# A nanobody against a bacterial BolA family regulator

The starting design is a nanobody that lays its CDR3 along a strand of the target, a bacterial BolA family transcriptional regulator. CDR1 and CDR2 rest against a neighboring helix. All structures and binding effects described here are computed, not measured.

Target sequence: MSAQLIKELIESTLENSQVYVKDFTGSGDHLEINVVWPGFEGMSRVKQHQKVYGIVTHLVGDGRPVHALSMKTWTQNPEALASPSDAYYG

Starting nanobody: QVQLQESGGGLVQAGGSLRLSCAASGSTFSESSVGWYRQAPGKEREFVAGINDLGGAFYADSVKGRFTISRDNAKNTVYLQMNSLKPEDTAVYYCAVGDGGFIVAPPGPSGYFDYWGQGTQVTVSS

The two are predicted to dock like this:
């Protein structure tokens, strides 16, 4: 459930964003995410990371649902995430 | 393209210290997470330490309190200070960069890092 919670929280906060989540341990607490949001345009990558992490920081860390989070941020959907056979989440 | 070069490995007695360096060439280094991994003979590569572009540092349990990761973005370099070394720390140490990636705590398998160095040997004698 943590994967869906992270996805929904980011998407509800960043209008017109799309979040792709991979749960690489199967336990729901080690997540890799890709956040696609046109609103990143003009932001440095550091500011993009701060923006997204700020939304989810209360869910990440000791005693929290997500123990590990890795992310990349994009202004538009990269080809690898748009593939029907997208192995990132499958 | 990012190219990585590790240095600072060598032979040291148990209880000693080494400082590894990872020099990067590439315009996105300051916006990337950097990780140190190690691989001992006959074992799989394992995460050691990582640092994100916000300055957050993360360590494997086996090295917490003994190893410190730091970065100098002006020099495009990441350091791993290794103190209180043990024979089980013997391995080839690799640095890795997730170009434009951000990590909070150890990532899983090494698949999130895009670029890898050639490695530097650390040997800790008993």
């Amino acid at each position: 459930m943590s994967a869906q919670l992270i996805k929904e929280l980011i998407e509800s906060t960043l209008e017109n964003s799309q979040v792709y989540v991979k749960d690489f341990t199967g336990s729901g607490d080690h997540l890799e995410i890709n956040v696609v949001w046109p609103g990143f345009e003009g932001m440095s990558r550091v500011k993009q990371h701060q923006k997204v992490y700020g939304i989810v920081t209360h869910l990440v860390g000791d005693g929290r649902p997500v123990h590990a989070l890795s992310m990349k941020t994009w202004t538009q959907n990269p080809e690898a995430l748009a593939s029907p056979s997208d192995a990132y989440y499958g | 393209q990012v190219q990585l070069q590790e240095s600072g490995g060598g032979l040291v007695q148990a209880g000693g210290s080494l400082r590894l360096s990872c020099a990067a060439s590439g315009s996105t280094f300051s916006e990337s997470s950097v990780g140190w991994y190690r691989q001992a003979p006959g074992k799989e590569r394992e995460f050691v330490a990582g640092i994100n572009d916000l300055g957050g540092a993360f360590y494997a349990d086996s090295v917490k309190g003994r190893f410190t990761i730091s970065r100098d973005n002006a020099k495009n370099t990441v350091y791993l200070q290794m103190n209180s070394l043990k024979p089980e720390d013997t391995a080839v140490y690799y640095c890795a960069v997730g170009d434009g990636g951000f990590i909070v705590a150890p990532p899983g398998p090494s698949g999130y890092f895009d670029y890898w160095g050639q490695g530097t040997q650390v040997t800790v004698s008993s």

Numbering is sequential along each chain. Binder F102 and V104 form backbone hydrogen bonds with target M71 and L69, respectively, while their side chains reach Y53 on the target's helix. Each variant is compared with the parent sequence, the best design so far, and succeeds it only if predicted binding improves.

## The helix and the adjoining strand

D53M replaces a CDR2 aspartate that touches target V46 and hydrogen-bonds to H49. Predicted binding is unchanged. Methionine loses the bond but lies against target R45, V46 and H49, so added packing may compensate.

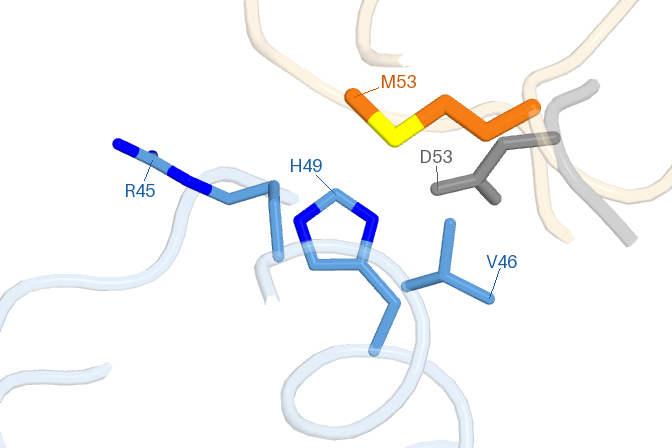
Binder D53M beside target R45, V46 and H49, with the old side chain gray, the new one orange and target residues blue. In every panel, a dashed line is a polar contact in that particular model; the text follows the consensus of the predictions, so the two can differ.

G100L+V104I alters a glycine whose backbone bonds to target R45 and H49, and a valine that touches target Y53 and V60. The predicted effect is neutral. Leucine trades those bonds for packing on R45, while isoleucine adds side-chain contact with target L69. Gain and loss may cancel.

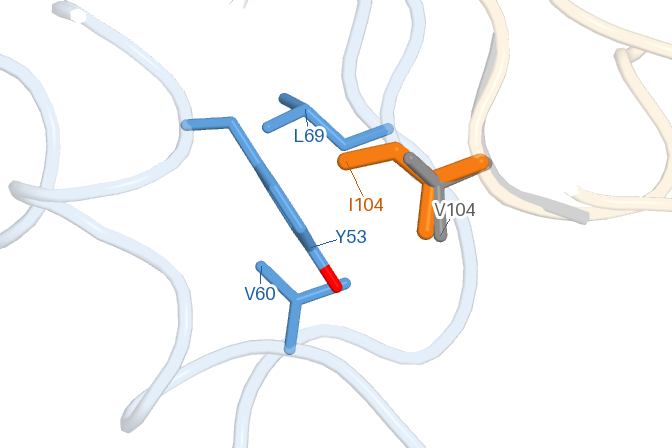
Binder V104I with target Y53, V60 and L69.

G100E puts an acid in place of the same backbone-bonded glycine. The variant comes out level in the prediction. A salt bridge to target R45 appears, perhaps only making up for the lost hydrogen bonds.

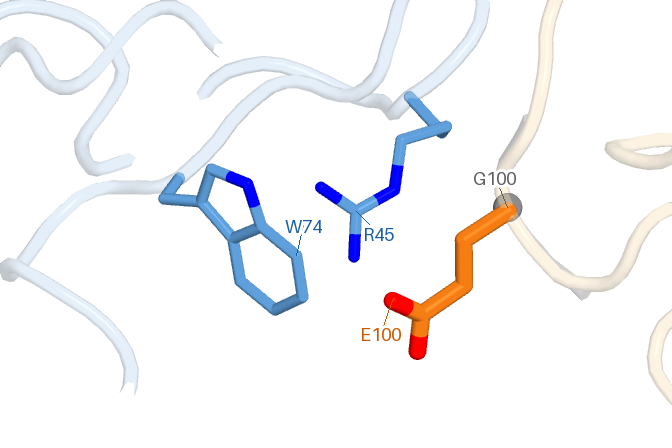
Binder G100E with target R45 and W74.

I103W enlarges a residue that only grazes target L69 and S70. Predicted affinity stays about the same. Tryptophan settles against S70, a small polar residue that probably offers a large ring little to bury.

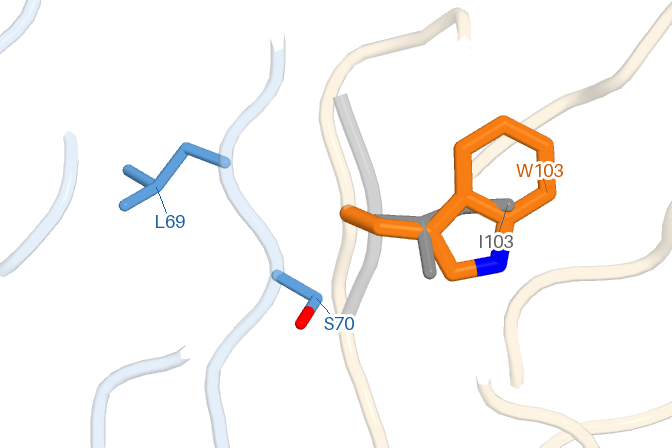
Binder I103W with target L69 and S70.

F102T+Y112T removes two rings: F102 touches target H49, Y53 and M71, while Y112 covers target E32, S70, M71 and K72 and bonds to the I33 backbone. Predicted binding holds steady. T102 keeps the backbone pairing, T112 touches target F24, E32 and S70, and binder L54 gains contact with H49 and Y53, possibly covering for the missing phenylalanine.

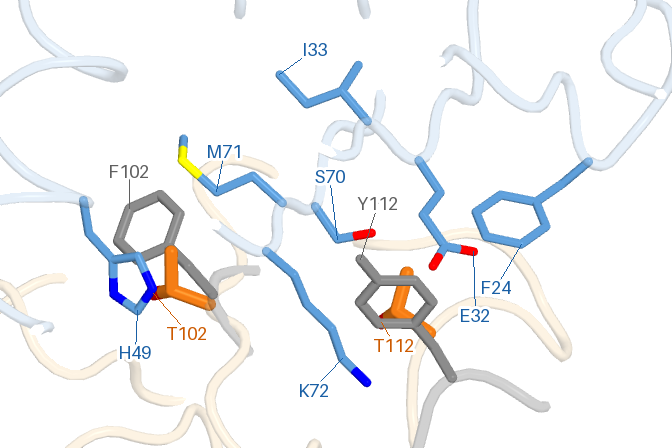
Binder F102T+Y112T with target F24, E32, H49, S70, M71 and K72.

D99S removes a charge that only brushes target K72. The prediction shows no real change. Serine makes glancing contact with target R45, H49 and K72, suggesting that this position contributes little in this pose.

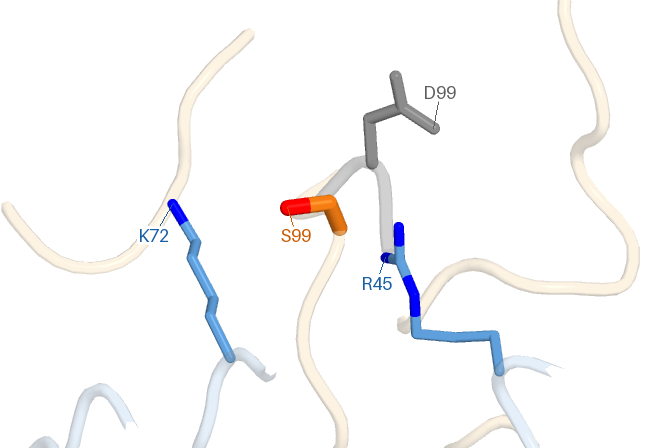
Binder D99S with target R45 and K72.

D53V+Y112I replaces the aspartate bonded to target H49 and the tyrosine spread over the target's strands. Predicted binding is again unchanged, although the pose shifts. V53 touches H49, and I112 touches target S70 and K72. Binder F102 leaves target H49 and Y53, a loss perhaps offset as binder L54 reaches Y53 and D99 forms a salt bridge with target R45.

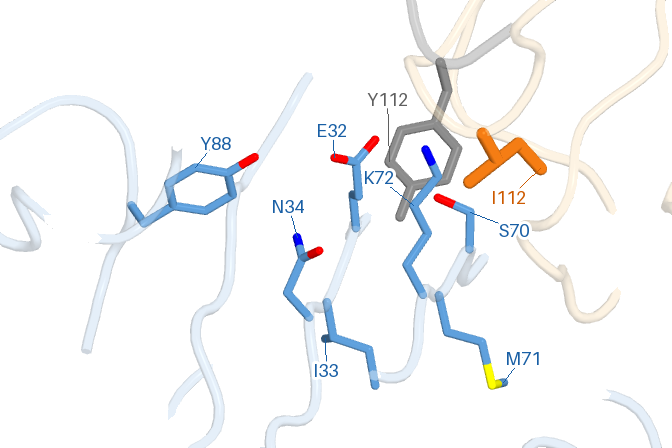
Binder Y112I with target E32, I33, S70, M71 and K72.

## CDR2 and the central stretch of CDR3

I103R puts a positive charge on the residue that skims target L69 and S70. The variant is expected to be a weaker binder. No reliable pose emerges, so contacts cannot explain it. Since tryptophan fits, charge is a likelier cause than size.

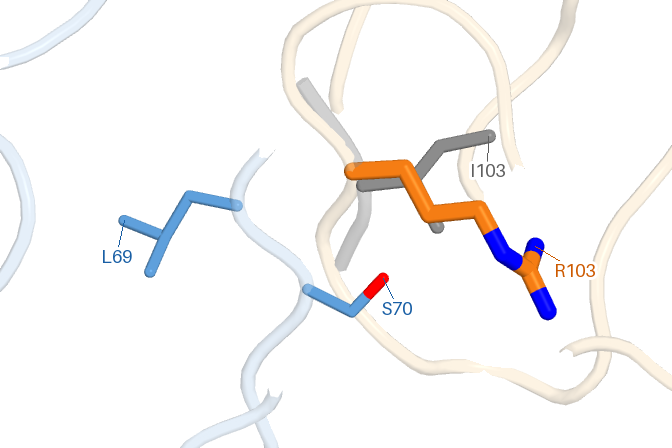
Binder I103R with target L69 and S70.

L54S shortens the CDR2 leucine resting on target Q50. Predicted affinity decreases, and the complex cannot be modelled with confidence. The leucine may supply nonpolar cover for the helix that serine cannot.

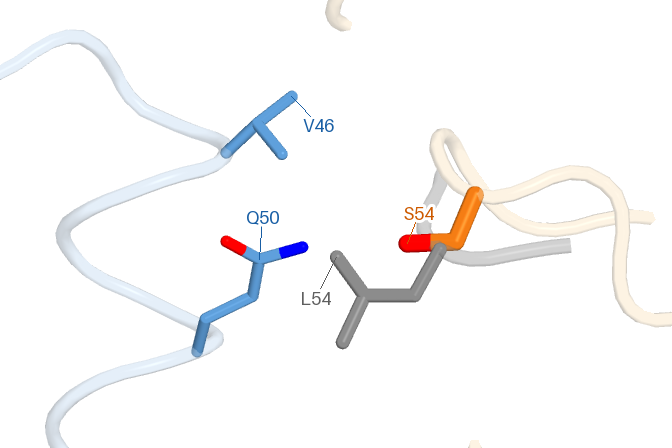
Binder L54S with target V46 and Q50.

G100P+F102K changes the glycine bonded to target R45 and H49 and the ring lying among target H49, Y53 and M71. The predicted effect is negative, with no dependable pose. Proline may constrain the loop, or lysine may carry charge into a largely nonpolar site; the two cannot be separated.

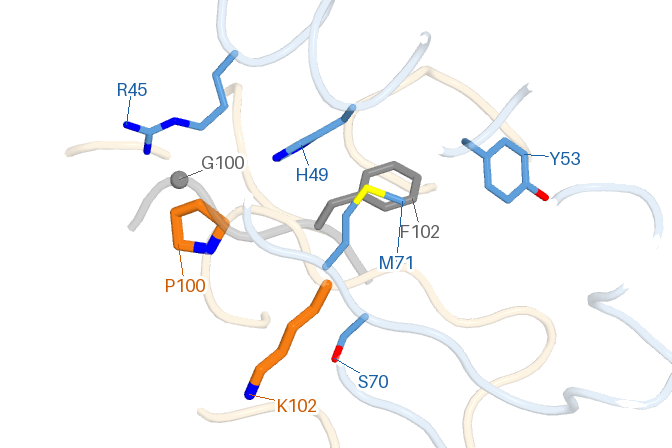
Binder G100P+F102K with target R45, H49, Y53 and M71.

G101F adds a ring to a glycine that sits loosely near target H49, M71 and K72. The variant comes out far ahead in the prediction and becomes the parent sequence. F101 takes over the former role of F102, packing on target H49, Y53 and M71 and pairing with the M71 backbone. Binder I103 likewise inherits the site of V104, so the strand has slipped by one residue. Binder D99 now forms a salt bridge with target R45 and a backbone bond to H49. The gain probably reflects this whole new register.

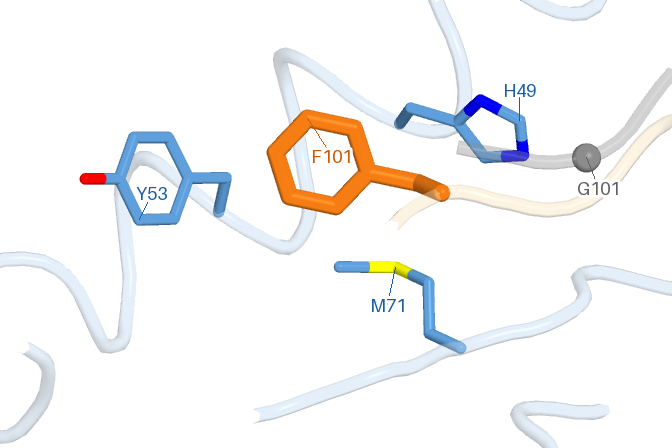
Binder G101F with target H49, Y53 and M71, the old binder laid onto the new pose.

## The far end of CDR3 and the target's sheet

I103V+P106Q trims the isoleucine, now on target Y53 and V60 and paired with L69, and replaces a proline with no lasting target contact. Predicted binding is reduced. Valine keeps the isoleucine's contacts, and glutamine reaches target F24, H30 and the L31 backbone. However, binder V104 loses target H67 and binder P107 loses target S70, suggesting that the proline helps shape the loop.

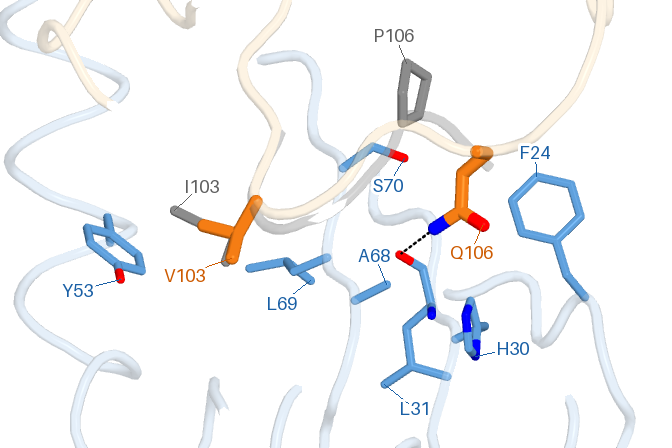
Binder I103V+P106Q with target F24, H30, L31, Y53 and L69.

D53V+P109T changes the aspartate on target V46 and H49, along with another proline that now makes no consistent contact. Predicted affinity decreases sharply, and no trustworthy pose remains. Valine was tolerated in the earlier register, so either the aspartate matters more now or the loop needs this proline's stiffness.

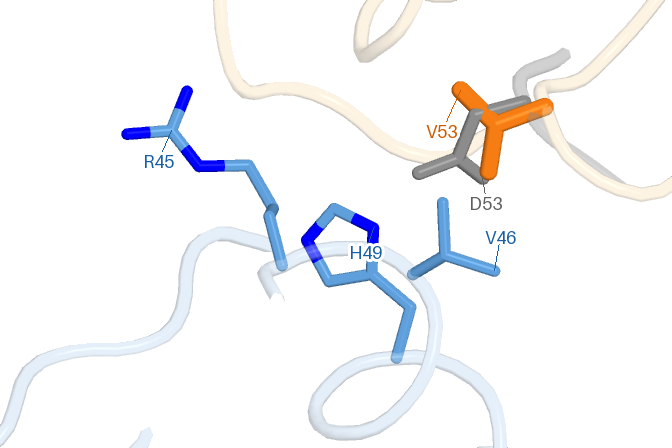
Binder D53V with target R45, V46 and H49.

I103V+Y112W again trims the isoleucine on target Y53 and V60, and enlarges the tyrosine, which now touches target S70 and makes a backbone bond to K72. The variant is expected to be a much stronger binder and becomes the parent sequence. Valine preserves its site, while tryptophan keeps the bond and spreads across target E32, S70 and K72. The broader ring is a plausible source of the gain, though neither replacement is tested alone.

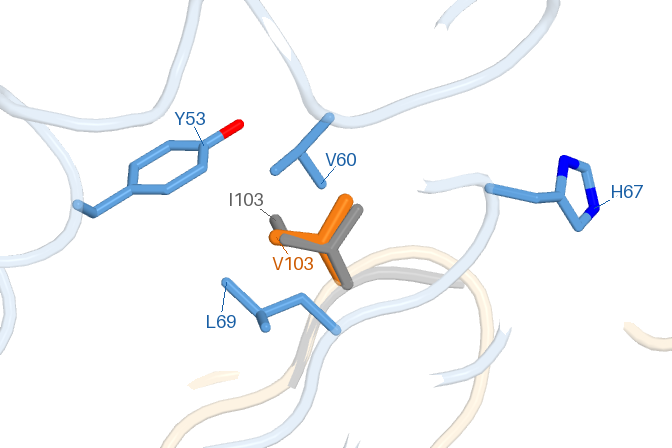
Binder I103V with target Y53, V60, H67 and L69.

## The helical face and the flanks of the paired strand

D53E+D99I replaces two aspartates: D53 bonds to target H49, and D99 holds target R45 by a salt bridge and H49 through a backbone bond. The predicted effect is strongly negative. Glutamate keeps the contacts of D53, but isoleucine leaves R45 and H49 and only grazes target K72. Binder V103 also loses target V60. Detachment of position 99 from the helix may be the cause, though the longer glutamate could contribute.

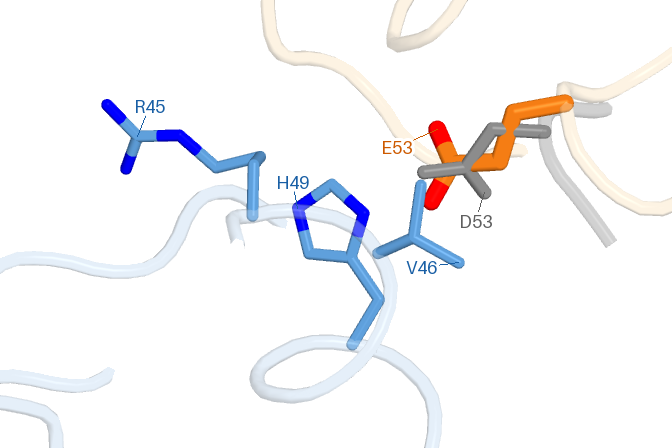
Binder D53E with target R45, V46 and H49.

A105G+G108N alters an alanine lightly touching target A68 and L69 and a glycine skimming target F24. The variant comes out behind in the prediction. Glycine stays peripheral, asparagine meets target T25 and H30, and the pose shifts. Binder D99 loses its bonds to the helix and F101 leaves target H49, which apparently outweighs the contacts gained.

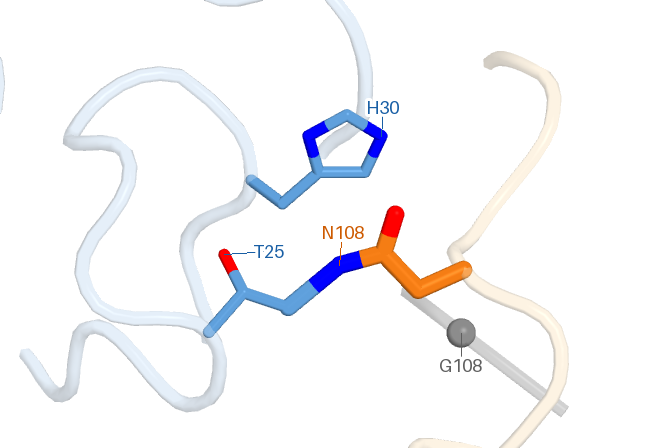
Binder G108N with target T25 and H30, the old binder laid onto the new pose.

F101Y+V104G adds a hydroxyl to the ring among target H49, Y53 and M71, and removes the side chain resting on target H67 and A68. Predicted binding is reduced. Tyrosine retains the ring's contacts, but glycine hardly reaches H67 or A68, and binder D53 loses its packing on H49. Lost packing and a looser strand are plausible causes, though the hydroxyl may also carry a cost.

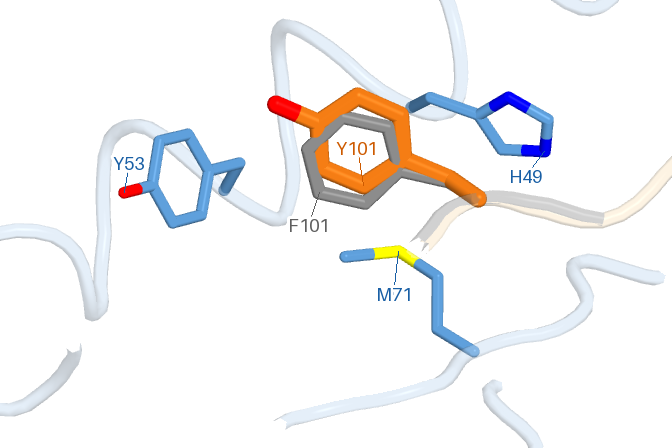
Binder F101Y with target H49, Y53 and M71.

G100E returns, with the glycine now lying lightly against target H49, M71 and K72. This time the variant is expected to be a much weaker binder. Glutamate packs on K72 without forming a salt bridge. Binder W112 gains contacts with target E32 and M71 but loses its backbone bond to K72, and binder D99 loses its bond to H49. The new register seems to leave little room for this side chain.

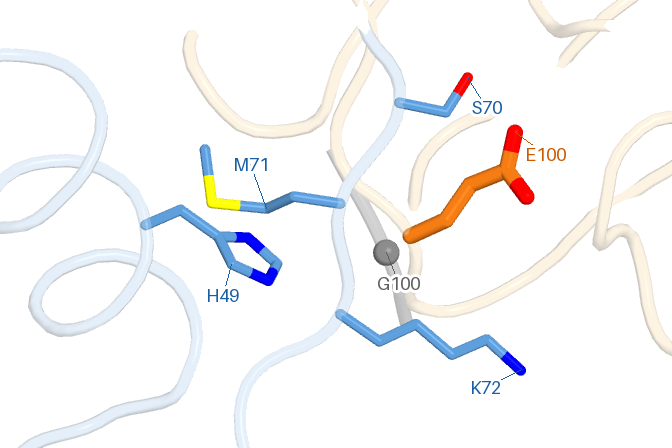
Binder G100E with target H49, S70, M71 and K72.

D99Y replaces the aspartate that engages target R45 and H49. Predicted binding is essentially unchanged, so the parent sequence stays. Tyrosine gives up the polar bonds but packs on R45. Since isoleucine loses that contact, staying against the arginine may matter more than carrying a negative charge.

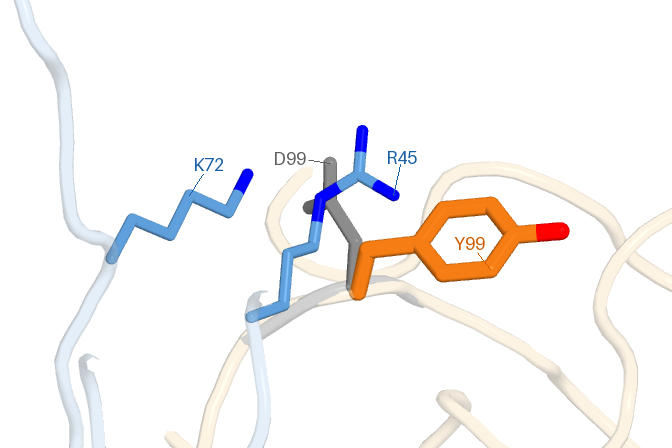
Binder D99Y with target R45 and K72.

## What the target asks of a binder

The best design carries G101F+I103V+Y112W. It has a confidently modelled interface and is expected to be a much stronger binder than the starting nanobody.

Final sequence: QVQLQESGGGLVQAGGSLRLSCAASGSTFSESSVGWYRQAPGKEREFVAGINDLGGAFYADSVKGRFTISRDNAKNTVYLQMNSLKPEDTAVYYCAVGDGFFVVAPPGPSGWFDYWGQGTQVTVSS

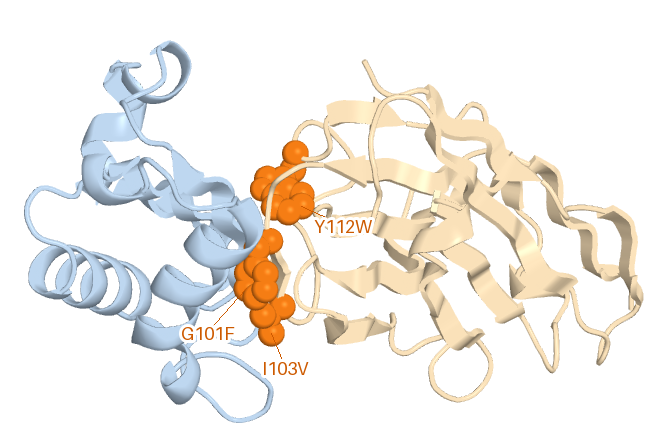
The final complex, with the target pale blue, the binder pale orange and side chains that differ from the start as orange spheres.

The predictions favor a CDR3 that pairs with the backbone of target L69 and M71 and fills the space beside the helix. That means phenylalanine at binder 101 against target H49, Y53 and M71, and a branched nonpolar residue at 103 against target Y53 and V60. The best design also has valine at 104 on target H67 and A68, and tryptophan at 112 across target E32, S70 and K72.

Along the helix, the models favor keeping binder D53 beside target H49 and binder L54 on target Q50, with aspartate or tyrosine at binder 99 against target R45.

They argue against serine at binder 54, arginine at 103 in the starting register, and glutamate at 100 in the final one. Binder P106, G108 and P109 are best left alone, although each is changed only alongside another replacement. New contacts at the rim appear to be worth little when they disturb the paired strand or its hold on the helix.